# Two helices on an OmpA family protein: reading a minibinder interface residue by residue

The surface in question is a mixed one: greasy strands in the middle, helices along one side, and loops around the edge. It belongs to an OmpA family protein from Pseudomonadota, and the sequence here may be just one domain of it. The binder is a 64-residue minibinder that lays two helices over that surface. Everything below is computed, not measured: structures come from a prediction model, and each reported effect rests on how that model rates the interface. Whether any of these designs binds in reality is unknown.

Target sequence: MRNNLKQSFPELPVDVIPEEGTLRFQGEGLFTSNSYTLSDDKRKIVEALAKTLDSLLPCYTFSQSVGWNKSCNPSFAIIEAVQIEGHTDSKGDDVYNLNLSTNRAITTFTSMLAAAPDLVAHFNMRSQPVLSVAGYGKMRPVKPNDTPQNMAMNRRIDLRIIMHTPANAAEIEDIRKRLFEPLRKSTL

Starting design: MNFFEKFVEALEEEEEKVKKKFKEETSDSDDDPEYYYELIRYVIFFELFFVIAKELFPKKDDSE

A model of the two together, with the target as the first chain:
């Protein structure tokens, strides 16, 4: 599958990198320089993203309501984790950038949860919520910090989706049964 | 057709292509699970991308 979105809409501050399992907000796509506060326009974006994610996750997770169907998930794939990652360029010291990136990820998370409270009720194979946050400061550059353009690519919020890898075909059958009958397990 | 209408039409066309390819490519899910996982993530991220784009390019006034 080709990523035609990059070719068709190059001016958007968001990129999809499916081979890395990442949706990426670059530069000042969500936050302005040295800030971890969302403006009203960016908050509306995060709110719409949160509501859409909340509607999609039940097909690939264990939730209180049955969300799986054959149209969206014919092979019974399960999400292991959805992580909101904060990243900075190399300007400033390590502790400053670690705090900034972490607070940006937290602000994104709390804004998403305010719009869609059930986001923390989608569970992986180990009954853990899939949604989490991490801040990496400047420690995970995707480009050298040698030009303004490359530094802007390093200033980002990544939404990563990590899939559970089944150990064998028998596990896939067990997943199928769990996805089809979640109400029968509510006796706990 | 203005920029927003062309943009929305292009997104809808791409969404249909992705969904069609997803159904065609997953009819034999045992061949390549990593390719299937990439397709699933792409579909999820495309829906998120579409929602983000609509918030960036609002089209209608809702005056009554």
């Amino acid at each position: 599958m080709r990523n035609n979105l990059k070719q068709s809409f190059p001016e958007l501050p968001v990129d999809v990198i499916p081979e890395e399992g990442t949706l990426r907000f670059q530069g000042e796509g969500l936050f302005t320089s040295n800030s971890y506060t969302l403006s009203d326009d960016k908050r509306k974006i995060v709110e719409a993203l949160a509501k859409t994610l909340d509607s999609l996750l039940p097909c690939y997770t264990f939730s209180q309501s049955v969300g799986w169907n054959k149209s969206c998930n014919p092979s019974f794939a399960i999400i292991e984790a959805v992580q909101i990652e904060g990243h900075t360029d190399s300007k400033g010291d390590d502790v400053y950038n670690l705090n900034l990136s972490t607070n940006r990820a937290i602000t994104t998370f709390t804004s998403m949860l305010a719009a869609a409270p059930d986001l923390v009720a989608h569970f992986n194979m180990r009954s853990q919520p899939v949604l989490s946050v991490a801040g990496y400061g400047k420690m995970r550059p995707v480009k050298p910090n040698d030009t303004p353009q490359n530094m802007a690519m390093n200033r980002r919020i990544d939404l990563r989706i990590i899939m559970h890898t089944p150990a064998n075909a028998a596990e896939i059958e067990d997943i199928r049964k769990r996805l089809f009958e979640p109400l029968r397990k509510s006796t706990l | 057709m203005n920029f927003f209408e062309k943009f929305v039409e292009a997104l809808e066309e791409e969404e249909e292509k992705v969904k069609k390819k997803f159904k065609e490519e997953t009819s034999d899910s045992d061949d390549d699970p990593e390719y299937y996982y990439e397709l699933i993530r792409y579909v999820i991220f495309f829906e998120l991308f579409f929602v983000i784009a609509k918030e960036l390019f609002p089209k209608k006034d809702d005056s009554e």

In the starting model, the binder's second helix did most of the work. F45, I52 and F49 covered target strand residues such as V14, V16, L23 and I161. L48 and V51 lay against the target helix at A48 and T52, while I40 and I44 reached Y60. Y36 and Y37 worked the loops around N73, S75 and H164. The first helix touched the target more lightly, mainly at F9. Each variant below was built on the working design, meaning the best one up to that point.

## The far end of helix 2, near L12

The first variant combined K to R at position 17 with L to H at position 56. Its engagement with the target likely intensified, by prediction, so both substitutions were carried forward. Position 17, on helix 1, had no steady target contact before or after. At position 56, near the end of helix 2, L56 had packed on the target's L12 and I45, whereas H56 kept only L12. Histidine is more polar than leucine, which may suit a position at the rim, but the contacts alone don't account for the gain, and the pair can't be split.

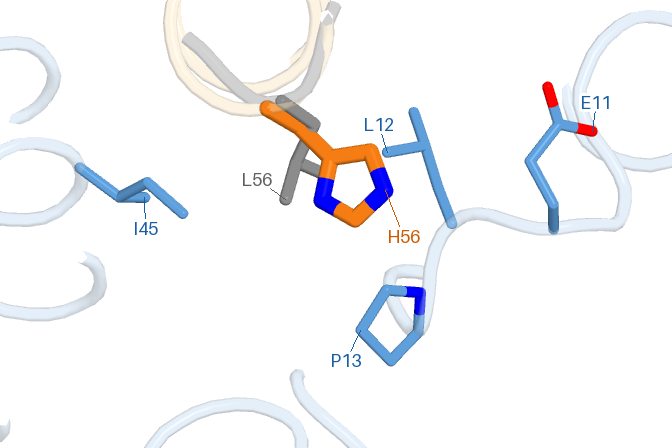
L to H at position 56, with the old side chain in gray, the new one in orange, and the target's E11, L12, P13 and I45 in blue. Dashes in these pictures mark polar contacts in a single prediction; only those that persist from model to model count as bonds in the text.

## The strand patch and its flanks

Next came F to R at position 3 with F to L at position 45. Together they seemed to diminish the predicted affinity, and the working design stayed as it was. On helix 1, F3 had packed on the target's F9. R3 kept that contact and added a hydrogen bond to the backbone of S8 and a salt bridge with E11. In helix 2, L45 touched the same residues as F45 had: V16, G21, T22, L23 and I161. On paper that is a net gain in contacts, so they don't explain the drop.

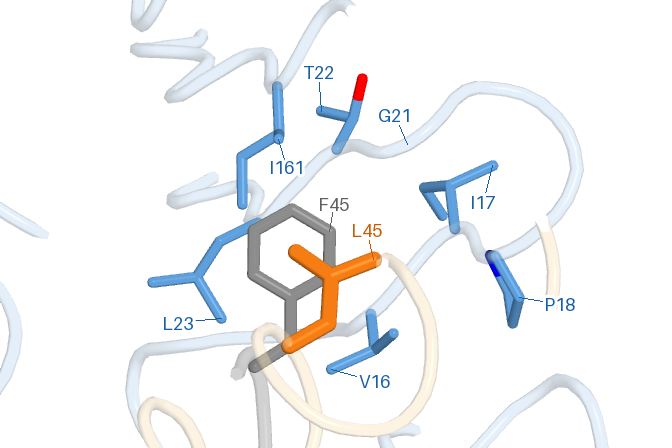
F to L at position 45, shown with target residues V16, I17, P18, G21, T22, L23 and I161.

Another variant paired Y to F at position 42 with V to I at position 51. The likely effect was that predicted binding got weaker, so neither was kept. Y42 had packed on the target's M1 and P18, while F42 held on to P18 only. V51 and I51 both packed on A48 and T52. The one visible loss was at M1, and the missing hydroxyl made position 42 less polar; either could have contributed, though the pairing leaves that open.

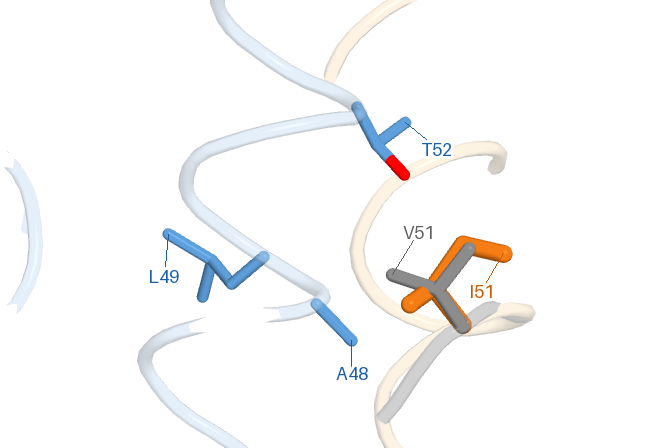
V to I at position 51, shown with target residues A48, L49 and T52.

E to Q at position 38 was then tried with E to K at position 55. With the working design as the baseline, the pair lowered predicted affinity for the target, and it was dropped. E38 had hydrogen-bonded to the backbone of M1 and packed on M1, P18 and E19, despite sitting close to E19's like charge. E55 had packed on I45 and A48. The variant's model was too uncertain to show where either new side chain went. Glutamine should have eased the repulsion from E19, so a plausible cost lies at position 55, where lysine brings positive charge to a stretch that includes the target's K44.

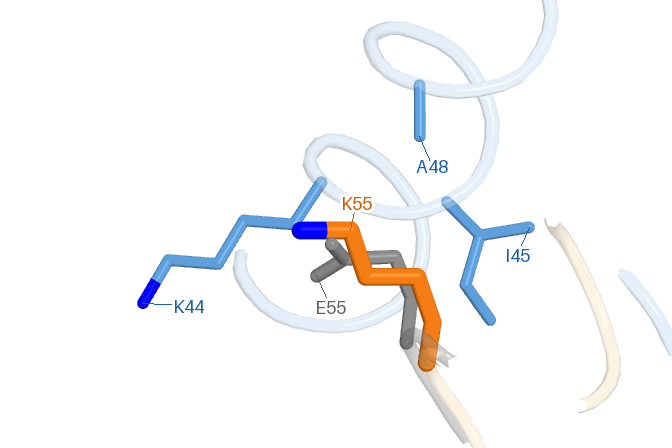
E to K at position 55, shown with target residues K44, I45 and A48.

## The middle of helix 2

The variant with Y to N at position 37 and I to M at position 52 came next. Its engagement with the target likely faded, and by a wide margin in the prediction, so the working design stood. Y37 had packed on A77 and M163 and hydrogen-bonded to the backbone of H164. I52 had been buried among V14, L23, F25, I45 and L49. Neither replacement could be placed reliably. Two well-used side chains changed at once, and nothing here says which mattered more.

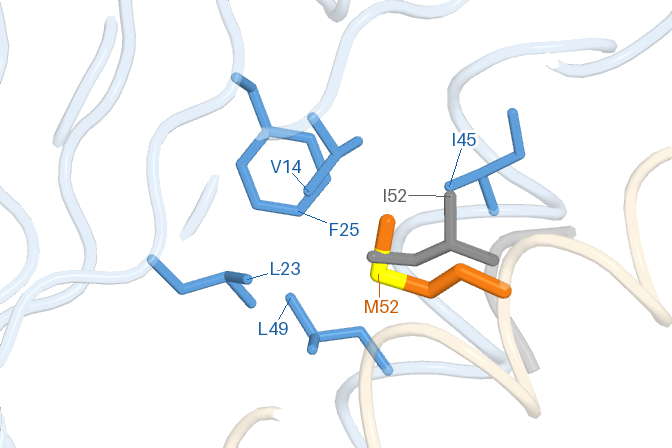
I to M at position 52, shown with target residues V14, L23, F25, I45 and L49.

L to F at position 11 went in alongside F to E at position 45. The pair seemed to diminish predicted affinity severely and was not kept. L11, on helix 1, had no steady contact with the target to lose. F45 had covered V16, G21, T22, L23 and I161, and no trustworthy placement emerged for E45. The likely reason is that a negative charge is costly to bury against residues as greasy as L23 and I161.

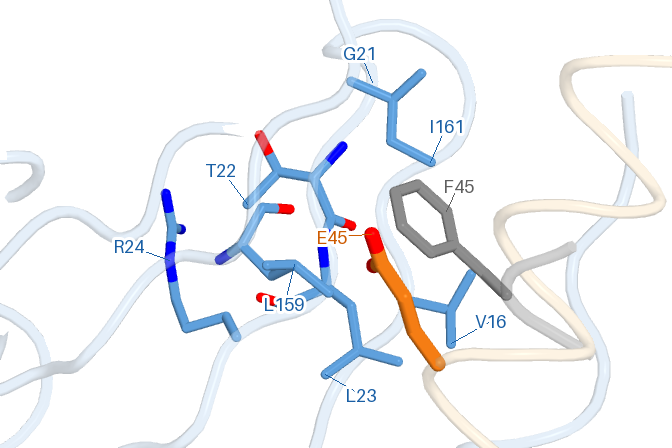
F to E at position 45, with the variant laid onto the earlier design's pose and target residues V16, G21, T22, L23, R24, L159 and I161 drawn.

I to M at position 44 was tested together with E to W at position 47. The likely effect was that predicted binding got much weaker, and the working design remained in place. I44 had packed on the target's Y60 and I161, and E47 on L56. The model gave no dependable position for M44 or W47. Tryptophan is far larger than glutamate and carries no charge, so a poor fit beside L56 is a reasonable guess, but methionine's share can't be ruled out.

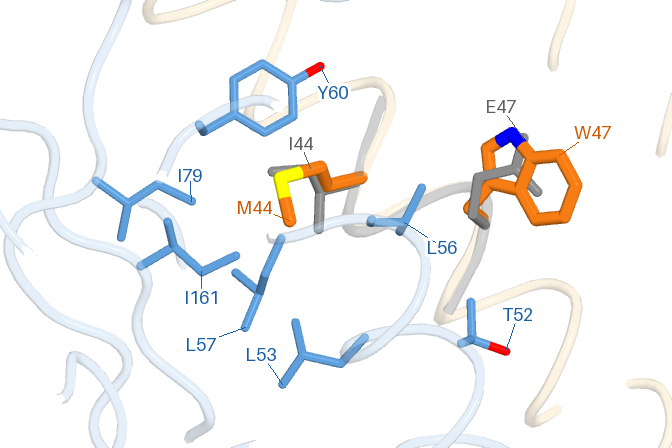
I to M at position 44 and E to W at position 47, shown with target residues T52, L53, L56, L57, Y60, I79 and I161.

## R41 and the residues around it

This variant joined F to I at position 22 with R to K at position 41. Against the working design, it lowered predicted affinity for the target and was set aside. F22, on helix 1, had packed on P74 in a target loop. R41, on helix 2, had packed on G21 and I161. Neither new side chain had a readable pose. Lysine keeps the positive charge, so charge alone can't be the whole story at 41, and isoleucine's loss of the aromatic ring at 22 may have played a part.

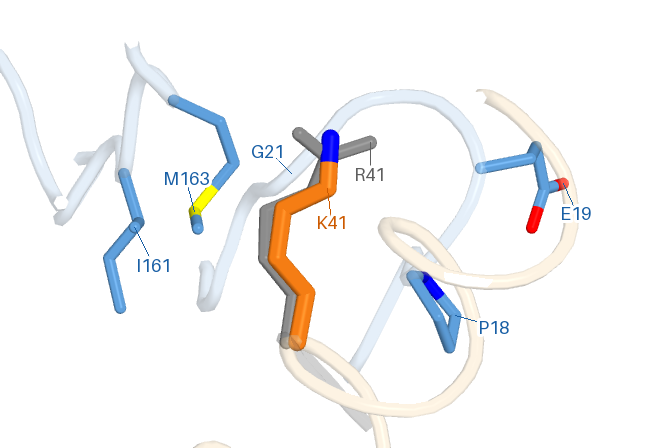
R to K at position 41, shown with target residues P18, E19, G21, I161 and M163.

R to Q at position 41 then appeared with I to V at position 52. This variant's engagement with the target likely faded, with a large predicted drop, and nothing was carried forward. R41 had again rested on G21 and I161, and I52 on V14, L23, F25, I45 and L49. The model couldn't settle either replacement. Glutamine removes the positive charge at 41, whereas valine is only slightly smaller than isoleucine, so the first change looks like the likelier culprit.

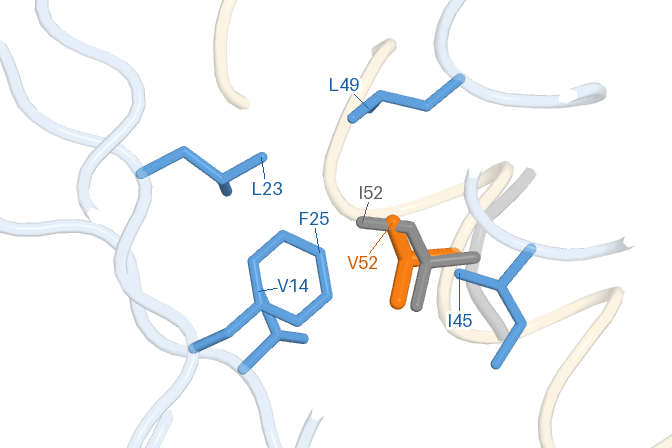
I to V at position 52, shown with target residues V14, L23, F25, I45 and L49.

F to M at position 3 was combined with R to F at position 41. The two seemed to diminish predicted affinity, leaving the working design unchanged. M3 kept F3's contact with F9. F41 actually touched more of the target than R41 had, adding P18 and M163 to G21 and I161. Elsewhere, E14 gained M1 and L48 gained L49, but Y36 lost its hydrogen bonds to N73 and to the backbone of S75. Perhaps the extra greasy contact didn't repay the lost charge and polar bonds.

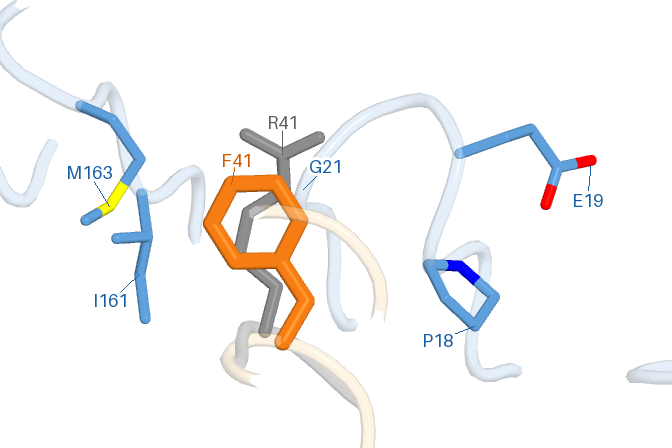
R to F at position 41, shown with target residues P18, E19, G21, I161 and M163.

Three substitutions came together next: F to R at position 3, K to H at position 19 and I to V at position 52. The likely effect was that predicted binding got weaker, so the working design held. R3 gave up F9 for a salt bridge with E11. Position 19 had no steady target contact either way. V52 kept V14, F25, I45 and L49 but let go of L23, while L48 picked up L49. Those are modest trades, and they don't clearly explain the result.

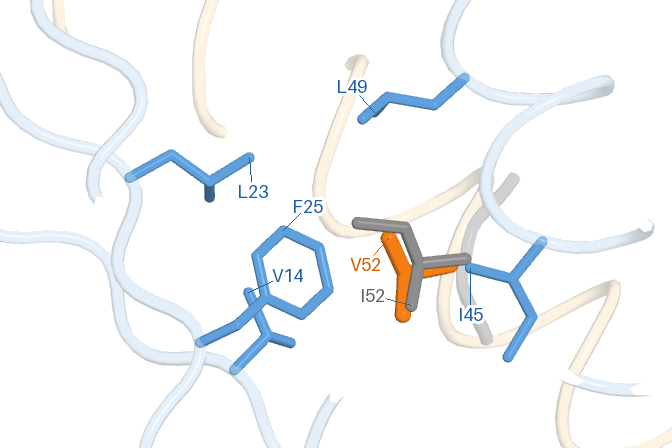
I to V at position 52, shown with target residues V14, L23, F25, I45 and L49.

I to Y at position 44 was paired with F to M at position 49. Measured against the working design, the pair sharply lowered predicted affinity for the target and was rejected. I44 had packed on Y60 and I161, and F49 on L5, F9, L12, V14 and V16. Neither Y44 nor M49 could be located with confidence. Tyrosine is bulkier and more polar than isoleucine, which may not suit the space beside Y60 and I161, though M49 could equally be involved.

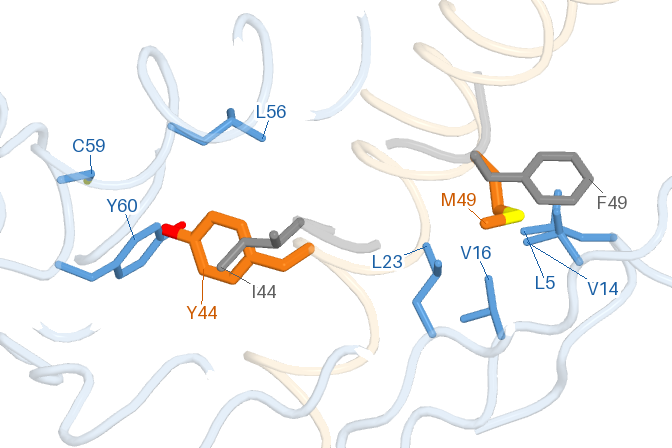
I to Y at position 44 and F to M at position 49, with the variant laid onto the earlier design's pose and target residues L5, V14, V16, L23, L56, C59 and Y60 drawn.

## The strand-facing side and the loop contacts

Another triple brought I to S at position 40, F to L at position 45 and F to H at position 49. This variant's engagement with the target likely intensified, with a large predicted gain, and all three became part of the working design. S40 kept Y60 but lost M163. L45 retained every contact of F45. H49 swapped L5, F9, L12 and V14 for D15, keeping V16. Y36 lost both hydrogen bonds and Y37 lost M163, while on helix 1 K6 gained F9 and F7 gained L5 and L12. Histidine's polar ring may suit a neighbor like D15 better than phenylalanine did, but the three can't be credited separately.

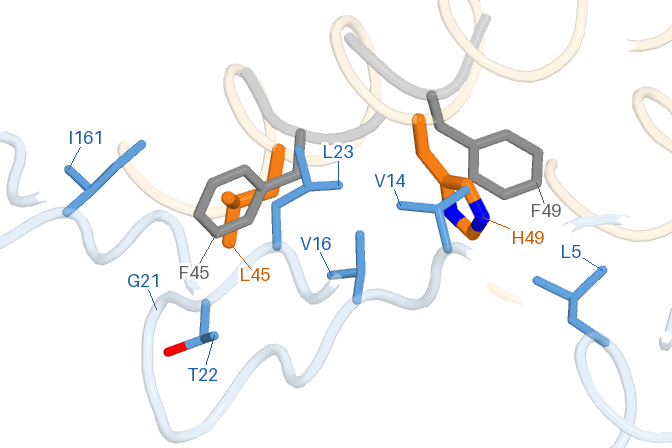
F to L at position 45 and F to H at position 49, shown with target residues L5, V14, V16, G21, T22, L23 and I161.

F to R at position 3 returned, now with Y to N at position 37. On this new background, the pair seemed to enhance predicted affinity, and both were kept. F3 had made only a fleeting contact with F9. R3 packed there steadily, hydrogen-bonded to the backbone of S8 and formed a salt bridge with E11. N37 gave up A77 and P166 but gained M163 and a hydrogen bond to the backbone of H164. The opposite charges of R3 and E11 offer a sensible explanation, with N37's polar contact a possible second one.

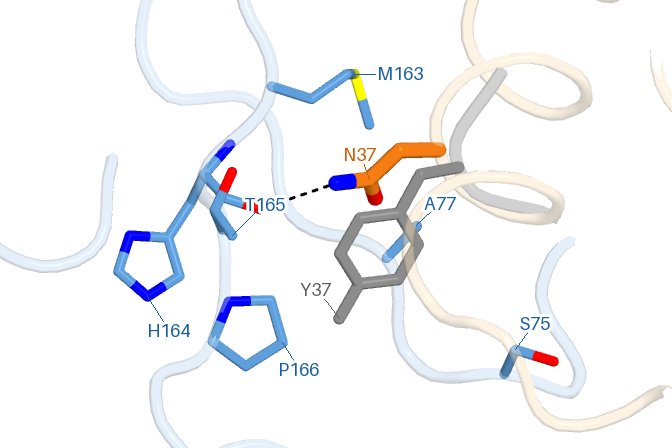
Y to N at position 37, shown with target residues S75, A77, M163, H164, T165 and P166.

T to V at position 26 was tried with I to V at position 52. The likely effect was that predicted binding got neither stronger nor weaker, so the working design was left alone. Position 26, in the loop between the helices, had no steady target contact in either form. V52 lost L23 but stayed on V14, F25 and I45. Both are greasy, branched side chains of similar size, which fits the small effect.

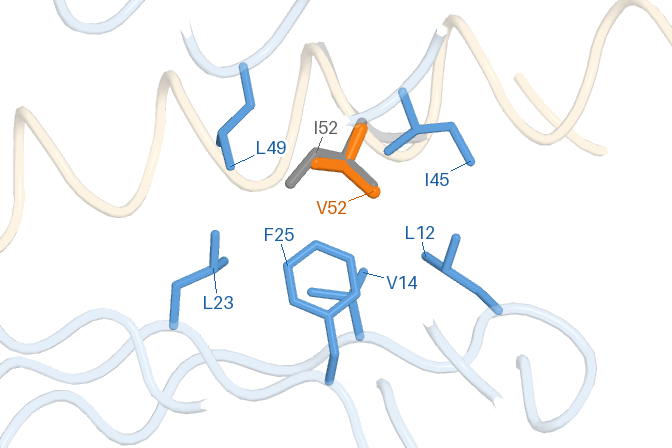
I to V at position 52, shown with target residues L12, V14, L23, F25, I45 and L49.

S to T at position 40 was joined by E to I at position 47. Relative to the working design, the pair greatly lowered predicted affinity for the target, and neither was adopted. T40 kept Y60 and added A77 and M163. I47 still packed on L56, and F57 gained F9. With contacts kept or added throughout, the list doesn't explain the fall; the lost negative charge at 47 is one possibility.

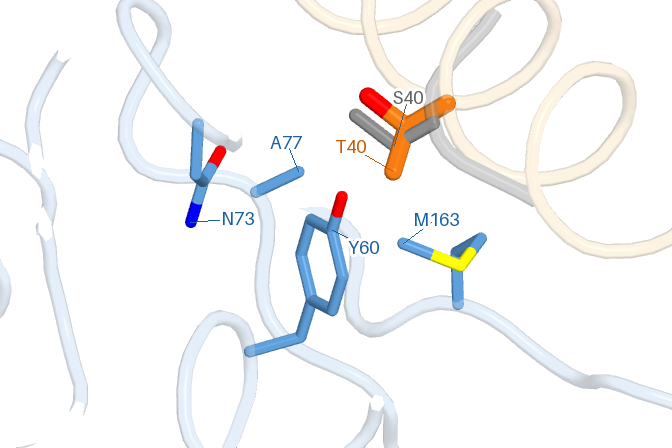
S to T at position 40, shown with target residues Y60, N73, A77 and M163.

The best design overall was therefore the one carrying R3, R17, N37, S40, L45, H49 and H56, predicted to be far better than the start, with a confidently modelled interface.

Final design: MNRFEKFVEALEEEEERVKKKFKEETSDSDDDPEYYNELSRYVILFELHFVIAKEHFPKKDDSE

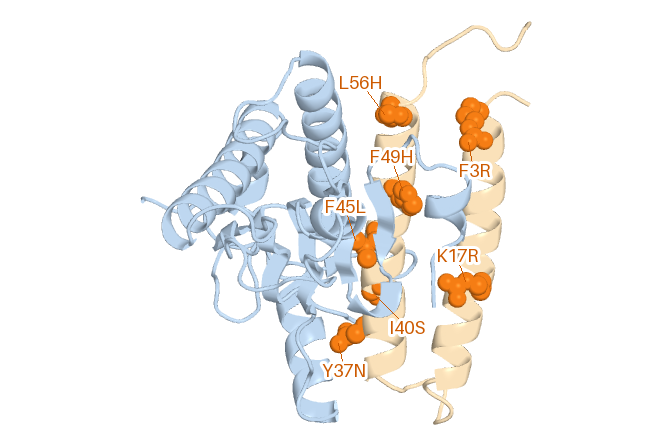
The whole final complex, with the target in pale blue, the binder in pale orange, and the side chains that differ from the start as orange spheres.

## What this target wants from a binder

The predictions favor a greasy stripe down helix 2. L45, L48, V51 and I52 covered the strand patch around V16, L23 and I161 and the helix at A48 and T52. Position 45 accepted leucine within the best design, while glutamate there belonged to a variant that fell badly. At 52, valine looked tolerable in one background, though it also appeared in losing combinations. I44 is best left as isoleucine, since methionine and tyrosine both featured in large predicted losses, each with a partner.

Around that stripe, polar and charged side chains earned their place. R41 packed on G21, I161 and M163 and hydrogen-bonded to the backbone of E19 and I161 in the final model; lysine, glutamine and phenylalanine all came with losses, never tested alone. R3 is favored for its salt bridge with E11, but it helped only in the later background. H49 beside D15, H56 beside L12, and N37 at the backbone of H164 also belong to the favored set, as does small S40 near Y60.

The predictions advise against putting negative charge on the strand patch, replacing E47 with a large or greasy residue, or judging a substitution by its contact count. Several variants kept or gained contacts and still fell. Since every substitution was tested in company, these preferences are best treated as starting points for single-substitution tests.